# Swaps in a minibinder against a Veillonella barstar domain-containing protein

Target, a barstar (barnase inhibitor) domain-containing protein from Veillonella: MNYINKLTYVSYDGFMEMDNLRNNYDSVLELDCKDITTEDKFWFYFGLYFNFPTRVDNWAAFSDWMRDLAFWDRNKSILIIFKNIDELFCRNLTLQSLAMSVFWEEVLPYWENEVIKVTSGSMQPRQFDVYCVMSQYDDF

Starting 86-residue minibinder: MTAEELIEEGRELAELGNPAGIIALLRYERREVNLSEEEIEEVAEELAEIAARIPEQQEEKRGKPKYVFEIIGEEEFKAMVKKILR

This is the structural model for those sequences.
């Protein structure tokens, strides 16, 4: 299978029109970024969902586990939905950007094609998409 | 903050690959800016154009065959900026 893994920023209204998005994936992790006020919470929620065997306390370790997924399903396609992405980390915009760059620059390309070379074919590529949903506008 | 300062801070967020951050920046700063309709139009046009280039810039960072980094359309982004600043 030849995958193209994508990261997408979408408006709230645009997202609400994507009725069948979730149906295209075996696994969907949906997070409300209003609830993710710190990096530790971010790493914790992912560790809980993806069954990380150790506590994660830095972005390098987070990326390592997200590119391993050894204690999770080997073949499932993955969708991550970040609702209210603009609220992530109490609206720390630089930290938001860093977190998304880990997916864009490291995790998504790994599972798209690098995994075959790195594991000498013992692991296969998988569809892995990230959707970042902007908050709904308030009337002002 | 001035229209030019908003555009420059938005450009910095775009260089980080964060179009949602641009929208959030404007929401934080709207109370402290007093822009004319002409300035609002200019900021909206410039930031939408800046945001529209993010996919190409981010795709270059991966150094691999075609990948997809997508954002909302330029016109929708421009409308969002104007709504926030008005």
């Amino acid at each position: 299978m030849n995958y193209i893994n994508k990261l997408t920023y979408v408006s709230y209204d645009g997202f609400m029109e994507m009725d069948n998005l979730r149906n295209n994936y075996d696994s969907v992790l949906e997070l409300d970024c209003k609830d993710i006020t710190t990096e530790d919470k971010f790493w914790f929620y992912f560790g809980l969902y993806f069954n990380f065997p150790t506590r994660v306390d830095n972005w390098a370790a987070f990326s390592d586990w997200m590119r391993d997924l050894a204690f999770w399903d080997r073949n499932k396609s993955i969708l991550i939905i970040f609702k209210n992405i603009d609220e992530l980390f109490c609206r720390n915009l630089t930290l938001q950007s860093l977190a998304m760059s880990v997916f864009w620059e490291e995790v998504l390309p790994y599972w798209e094609n690098e995994v075959i070379k790195v594991t000498s074919g013992s692991m296969q590529p998988r569809q892995f998409d990230v959707y970042c949903v902007m908050s709904q506008y308030d009337d002002f | 903050m001035t229209a030019e300062e908003l555009i420059e801070e938005g450009r910095e967020l775009a260089e980080l690959g964060n179009p949602a951050g641009i929208i959030a920046l404007l929401r934080y700063e709207r109370r402290e800016v007093n822009l004319s309709e002409e300035e609002i139009e200019e900021v909206a046009e410039e930031l939408a154009e800046i945001a529209a280039r993010i996919p190409e810039q981010q795709e270059e960072k991966r150094g691999k065959p075609k990948y997809v980094f997508e954002i909302i359309g330029e016109e929708e982004f421009k409308a969002m900026v104007k709504k926030i600043l008005r």

Every structure and binding outcome here comes from computation rather than experiment.

## Design 1: p.Gln58Phe and p.Glu76Ser

What is the predicted verdict on making p.Gln58Phe and p.Glu76Ser in the starting binder? Unfavorable: much weaker binding. In helix 3, Phe58 still rests against target Trp104 but lacks Gln58's backbone hydrogen bond to it. In helix 4, the short Ser76 loses Glu76's hydrogen bond to target Ser11. The binder also shifts, and the start remains the running best.

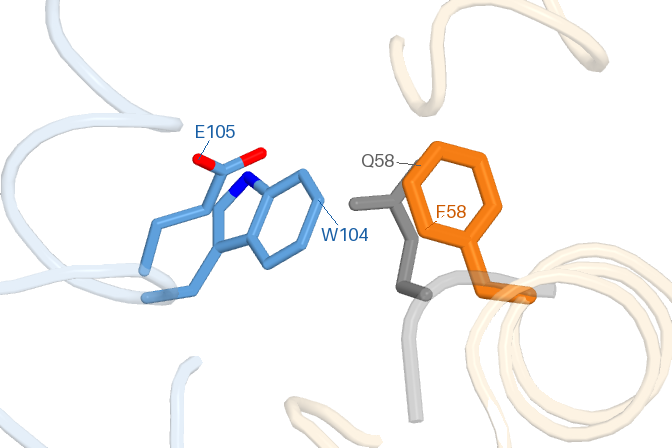
Close-up of p.Gln58Phe with target Trp104 and Glu105, showing the old side chain in gray, the new in orange and target residues in blue. Throughout, dashed lines are the polar contacts of just the one model drawn; the text counts only contacts that most of the models share.

## Design 2: p.Leu25Met and p.Tyr67His

If we introduce p.Leu25Met and p.Tyr67His, does predicted binding go down? No, it goes up. Position 25 in helix 2 only grazes target Leu93 either way. Loop residue His67 gives up the tyrosine's packing against target Trp104 and Glu112, while binder Ile23 gains contact with target Met134. These contacts do not clearly explain the gain. Both swaps enter the running best.

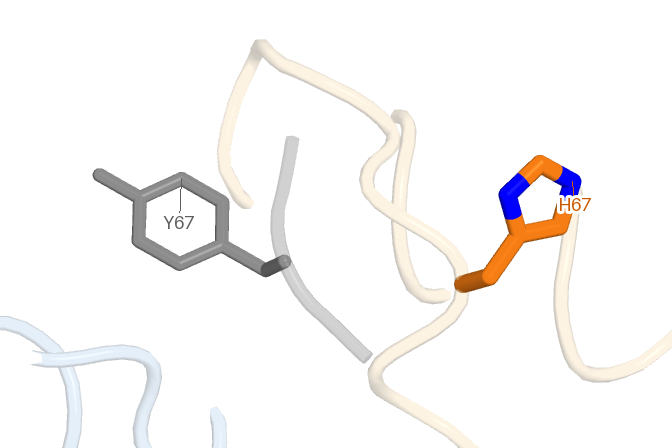
Close-up of p.Tyr67His, with the old binder laid onto the new pose.

## Design 3: p.Lys64Arg, p.His67Tyr and p.Val68Glu

Are the loop swaps p.Lys64Arg, p.His67Tyr and p.Val68Glu likely to reinforce the interaction? No, they likely undermine it severely. Arg64 and Tyr67 both reach target Trp104, where their predecessors make no steady contact. Glu68 keeps the backbone pairing with target Leu7 but trades valine's packing on Ile4 and Trp104 for Lys6. No single swap can be blamed, and none is kept.

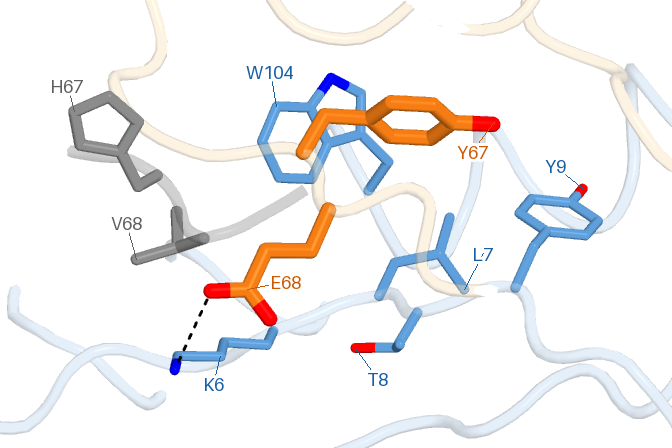
Close-up of p.Val68Glu and p.His67Tyr with target Lys6 through Tyr9 and Trp104, the old binder laid onto the new pose.

## Design 4: p.Gly17Ser and p.Arg27Ile

Is modelled binding preserved, improved or reduced following p.Gly17Ser and p.Arg27Ile? Greatly reduced. Loop position 17 hardly meets the target either way. In helix 2, Arg27 forms a salt bridge with target Asp86 and hydrogen bonds to Ser135 and Gln136. Nonpolar Ile27 merely leans on target Phe140, so losing that network is the likelier cause. The running best stands.

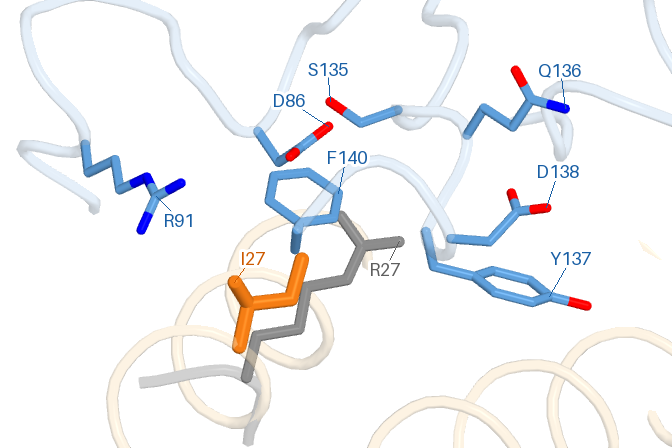
Close-up of p.Arg27Ile with target residues including Asp86, Ser135 and Phe140.

## Design 5: p.Ala20Trp and p.Arg27Asn

Are p.Ala20Trp and p.Arg27Asn expected to enhance or reduce affinity? They are expected to reduce it sharply. In helix 2, Trp20 adds target Ser11 to alanine's contacts with Tyr9 and Met134, but the binder shifts, perhaps to accommodate the ring. Short, neutral Asn27 keeps only the packing against target Tyr137. Both swaps are dropped.

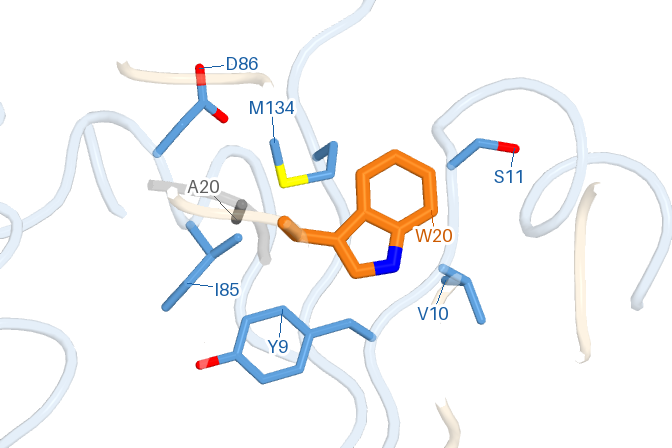
Close-up of p.Ala20Trp with target residues including Tyr9, Ser11 and Met134.

## Design 6: p.Arg27Gln and p.Arg62Glu

What is the computed verdict on p.Arg27Gln and p.Arg62Glu? Unfavorable: far weaker binding. Gln27 is polar but cannot replace the salt bridge to target Asp86. In helix 3, Glu62 loses arginine's bridge to target Glu112 and its packing on Trp104 and Pro109. Removing positive charge from two acidic patches probably explains the drop. Neither swap is kept.

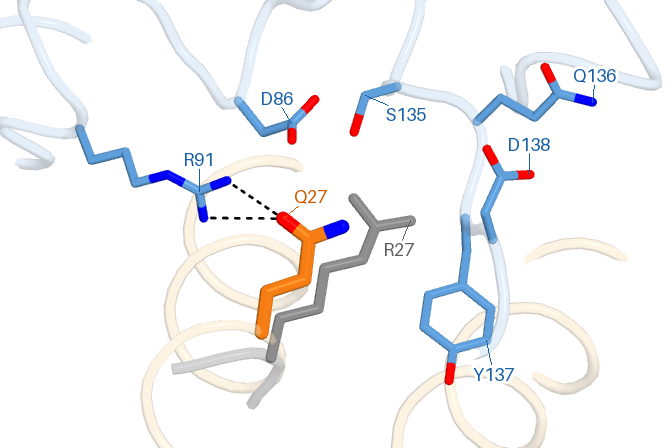
Close-up of p.Arg27Gln with target residues including Asp86, Arg91 and Ser135.

## Design 7: p.Glu70Tyr

Does predicted binding fall with p.Glu70Tyr? Yes, it drops. Loop residue Glu70 pairs backbone to backbone with Leu7 and Tyr9 of a target strand and hydrogen bonds to Thr8. Tyr70 loses all of this, suggesting that the bulky ring disturbs the loop's alignment along the strand. Glu70 stays.

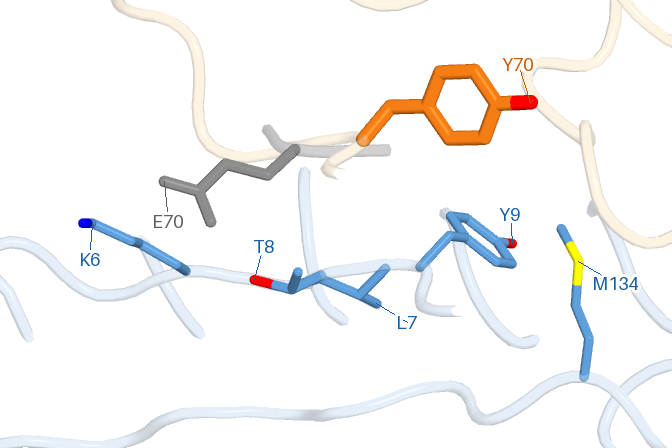
Close-up of p.Glu70Tyr with target Lys6 through Tyr9 and Met134.

## Design 8: p.Asn18Thr and p.Arg27Tyr

Is the interaction likely to be reinforced by p.Asn18Thr and p.Arg27Tyr? No, it is likely to be badly undermined. The swaps remove loop residue Asn18, which hydrogen bonds to target Gln96 and Ser97, along with Arg27's charge. The binder cannot be placed reliably, so its new contacts are unknown. The running best is unchanged.

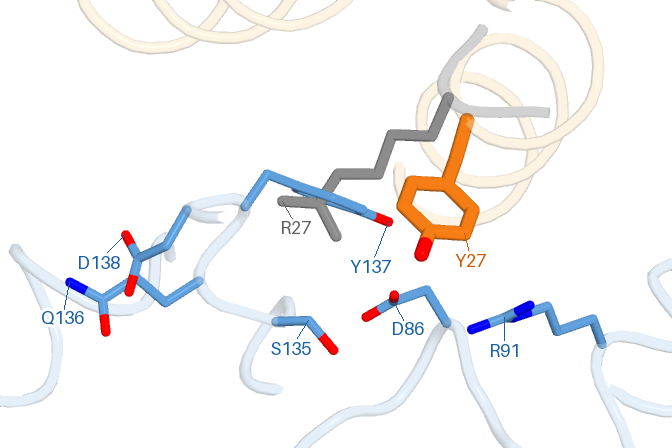
Close-up of p.Arg27Tyr with target residues including Asp86, Ser135 and Tyr137.

## Design 9: p.Leu16Tyr and p.Glu59Val

Do p.Leu16Tyr and p.Glu59Val preserve, improve or reduce predicted binding? They reduce it substantially. In helix 1, Tyr16 touches target Ser97 just as leucine does. In helix 3, the shorter Val59 loses glutamate's contact with target Trp104, and binder Glu70's hydrogen bond to target Thr8 also disappears. These modest changes hardly explain so large a drop. Both swaps are discarded.

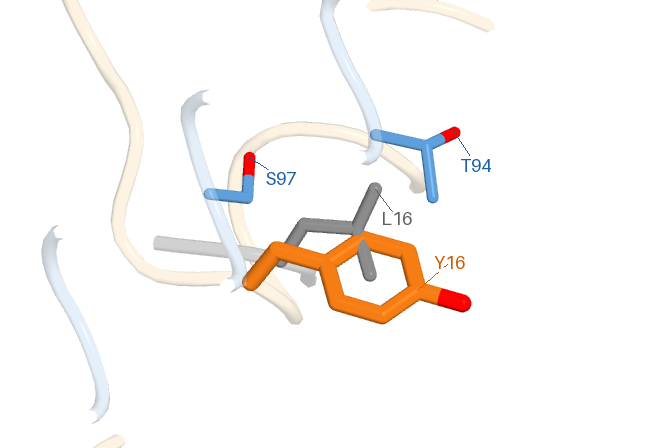
Close-up of p.Leu16Tyr with target Thr94 and Ser97.

## Design 10: p.His67Tyr

Is p.His67Tyr alone expected to enhance or reduce affinity? It is expected to reduce it. Tyr67 regains packing against target Trp104, which histidine lacks, so the contacts do not explain the result. The isolated reversal does suggest that histidine contributes to design 2's gain. His67 stays.

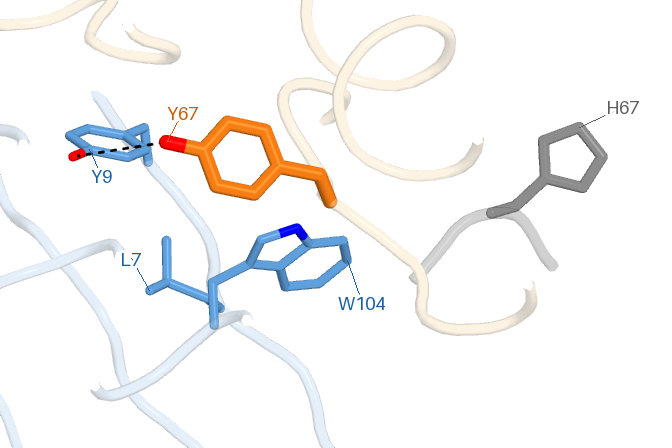
Close-up of p.His67Tyr with target Leu7, Tyr9 and Trp104, the old binder laid onto the new pose.

## Design 11: p.Lys83Phe

What is the predicted verdict on p.Lys83Phe? Unfavorable: weaker binding. Both side chains lie against target Tyr137 from helix 4. Lysine's charge may suit the target's acidic tail better, although no salt bridge is seen. Lys83 stays.

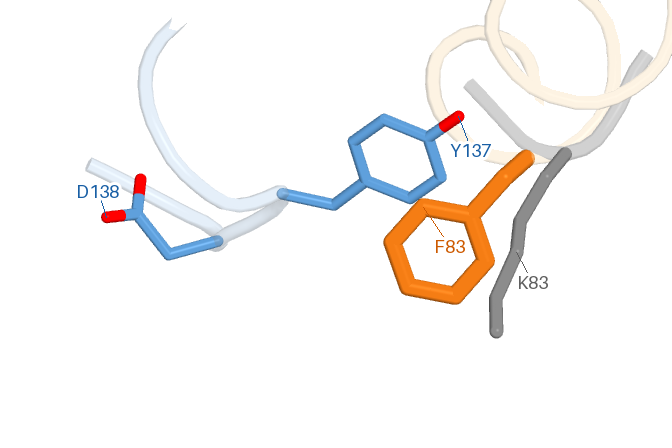
Close-up of p.Lys83Phe with target Tyr137 and Asp138.

## Design 12: p.Met25Leu, p.Lys64Arg and p.Val68Glu

If we introduce p.Met25Leu, p.Lys64Arg and p.Val68Glu, does modelled binding go down? No, it rises. Leu25 remains peripheral. Unlike lysine, Arg64 hydrogen bonds to the backbone of target Asn5 and Trp104, packs against Trp104 and Pro109, and forms a salt bridge with Glu112. Glu68 retains valine's contacts, although it sits near the like-charged target Glu112.

Design 3 has the same Arg64 and Glu68 alongside Met25 and Tyr67, so their setting appears to matter. All three swaps join the running best.

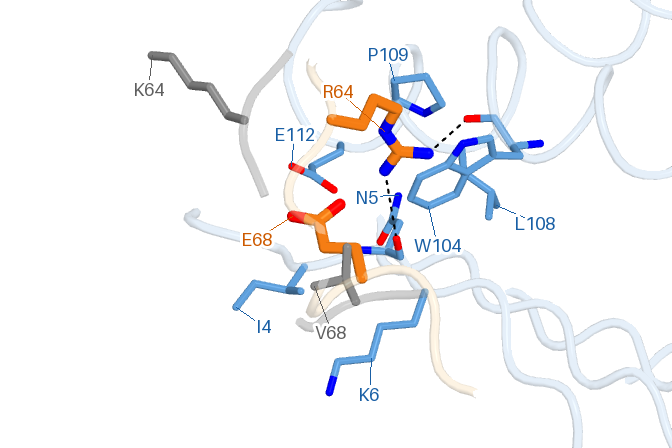
Close-up of p.Val68Glu and p.Lys64Arg with target residues including Asn5, Trp104 and Glu112.

## Design 13: p.Tyr28Ile and p.Ile71Glu

Are p.Tyr28Ile and p.Ile71Glu likely to strengthen the interaction? No, they likely weaken it greatly. In helix 2, Ile28 packs on target Arg91, which tyrosine only brushes, while loop position 71 scarcely reaches target Tyr9 either way. Binder Arg27 and Arg64 each lose a hydrogen bond to the target backbone, hinting at an indirect effect. Neither swap is kept.

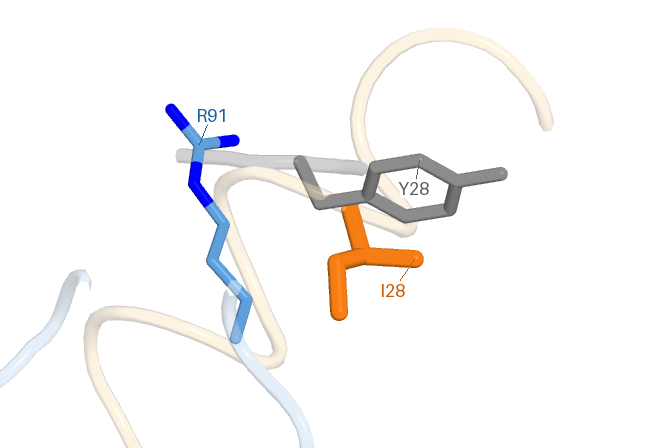
Close-up of p.Tyr28Ile with target Arg91.

## Design 14: p.Ala51Gln

Is predicted binding preserved, improved or reduced following p.Ala51Gln? Improved. Neither residue at this helix 3 position makes steady contact with the target. Elsewhere, binder Arg27 gains a salt bridge to target Glu87, binder Gly21 a backbone hydrogen bond to target Gln96, and binder Ile23 packing against target Asp86. The benefit is presumably indirect. Gln51 enters the running best.

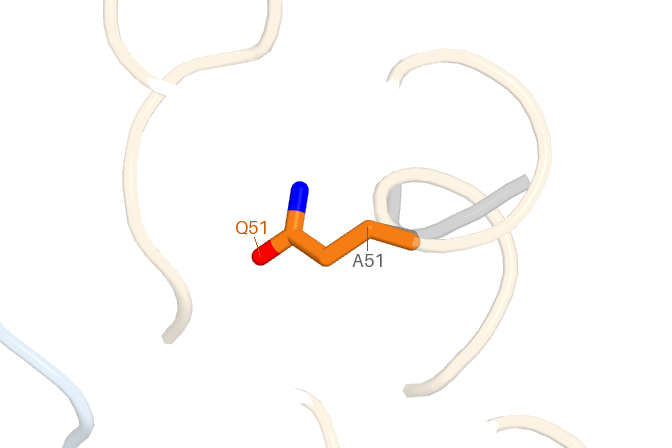
Close-up of p.Ala51Gln, with no target residue near enough to draw.

## Design 15: p.Ala20Met, p.Arg27Leu and p.Glu68Asp

Are p.Ala20Met, p.Arg27Leu and p.Glu68Asp expected to raise or lower affinity? They are expected to lower it steeply. Asp68 reproduces glutamate's contacts, and Met20 exchanges target Asp86 for Val10. Leu27 still touches target Phe140 but forfeits the salt bridges to Asp86 and Glu87 and the hydrogen bond to Ser135, plausibly the main cost. The running best stands.

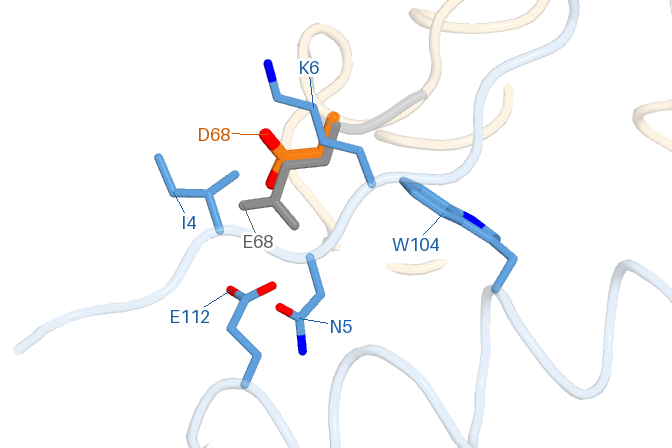
Close-up of p.Glu68Asp with target residues including Ile4, Trp104 and Glu112.

## Design 16: p.Arg64Lys

What is the computed verdict on p.Arg64Lys? Unfavorable: weaker binding. Lysine keeps the charge but none of arginine's contacts with target Asn5, Trp104, Pro109 and Glu112. This isolated swap suggests that the site needs arginine's broad guanidinium group, which can engage several partners at once. Arg64 stays.

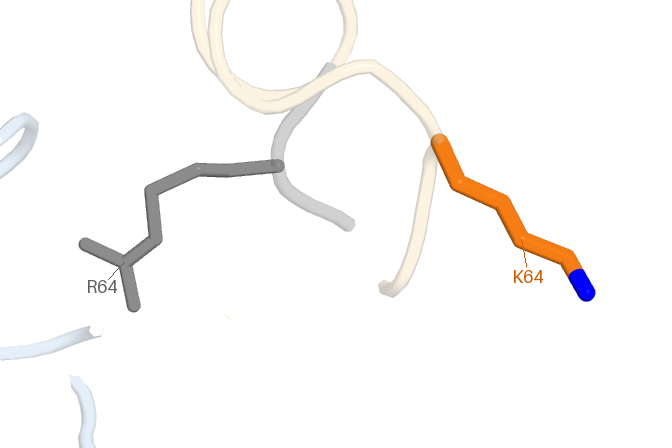
Close-up of p.Arg64Lys, with the old binder laid onto the new pose.

## Design 17: p.Pro19Arg, p.Phe69Arg and p.Ile84Glu

Does predicted binding go down with p.Pro19Arg, p.Phe69Arg and p.Ile84Glu? Yes, it plunges, and no dependable placement emerges. Pro19 in helix 2 packs on target Tyr9, loop residue Phe69 on target Leu7, Tyr9 and Trp104, and Ile84 in helix 4 on target Phe140. Charges probably suit these nonpolar contacts poorly. All three swaps are dropped.

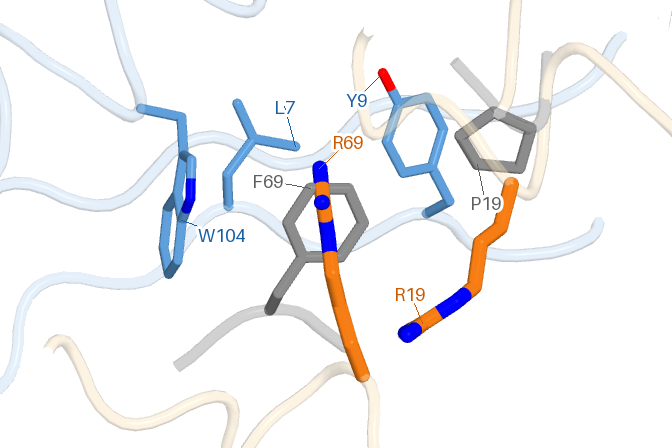
Close-up of p.Phe69Arg and p.Pro19Arg with target Leu7, Tyr9 and Trp104.

## Design 18: p.Glu70Thr and p.Lys83Ile

Is the interaction likely to be reinforced by p.Glu70Thr and p.Lys83Ile? No, it is likely undermined. Thr70 preserves the backbone pairing with the target strand but loses the salt bridge Glu70 now makes with target Lys6. Ile83 moves from target Tyr137 to Phe140. Either change could contribute, and neither is kept.

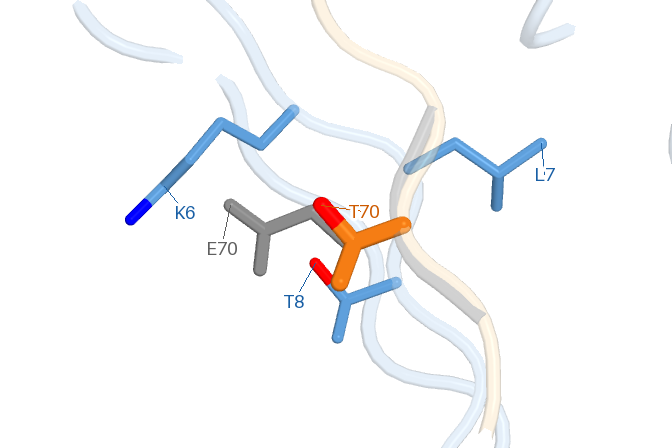
Close-up of p.Glu70Thr with target Lys6, Leu7 and Thr8.

## What this target wants from a binder

Design 14 is the best overall, carrying p.Ala51Gln, p.Lys64Arg, p.Tyr67His and p.Val68Glu. Its interface is confidently modelled, and it is predicted to bind far better than the start.

Final binder: MTAEELIEEGRELAELGNPAGIIALLRYERREVNLSEEEIEEVAEELAEIQARIPEQQEEKRGRPKHEFEIIGEEEFKAMVKKILR

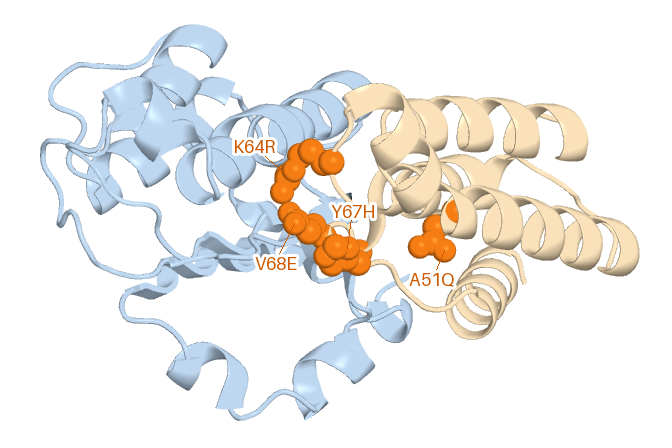
The final complex, with the target pale blue, the binder pale orange and side chains that differ from the start as orange spheres.

The predictions favor arginines facing the target's acidic patches: binder Arg27 at target Asp86 and Glu87, Arg62 at target Glu105, and Arg64 at target Glu112. Support is most direct for Arg64, where even lysine falls short. Every design replacing Arg27 fares far worse, though each carries other swaps too.

They also favor a binder loop, residues 68 to 72, that pairs with the backbone of target Leu7 and Tyr9, with aromatic Phe69 against target Trp104 and acidic Glu70 beside target Lys6. Binder Asn18, Gln58 and Glu76 supply hydrogen bonds, while small Ala20 and nonpolar Pro19 and Ile84 supply packing, although these are only tested in combinations. His67, Gln51 and Lys83 are preferred for reasons the contacts leave unclear.

The predictions argue against removing the arginines, putting charges at nonpolar contacts, or placing tyrosine at binder positions 67 or 70 or phenylalanine at 83. An extra contact alone does not ensure better predicted binding.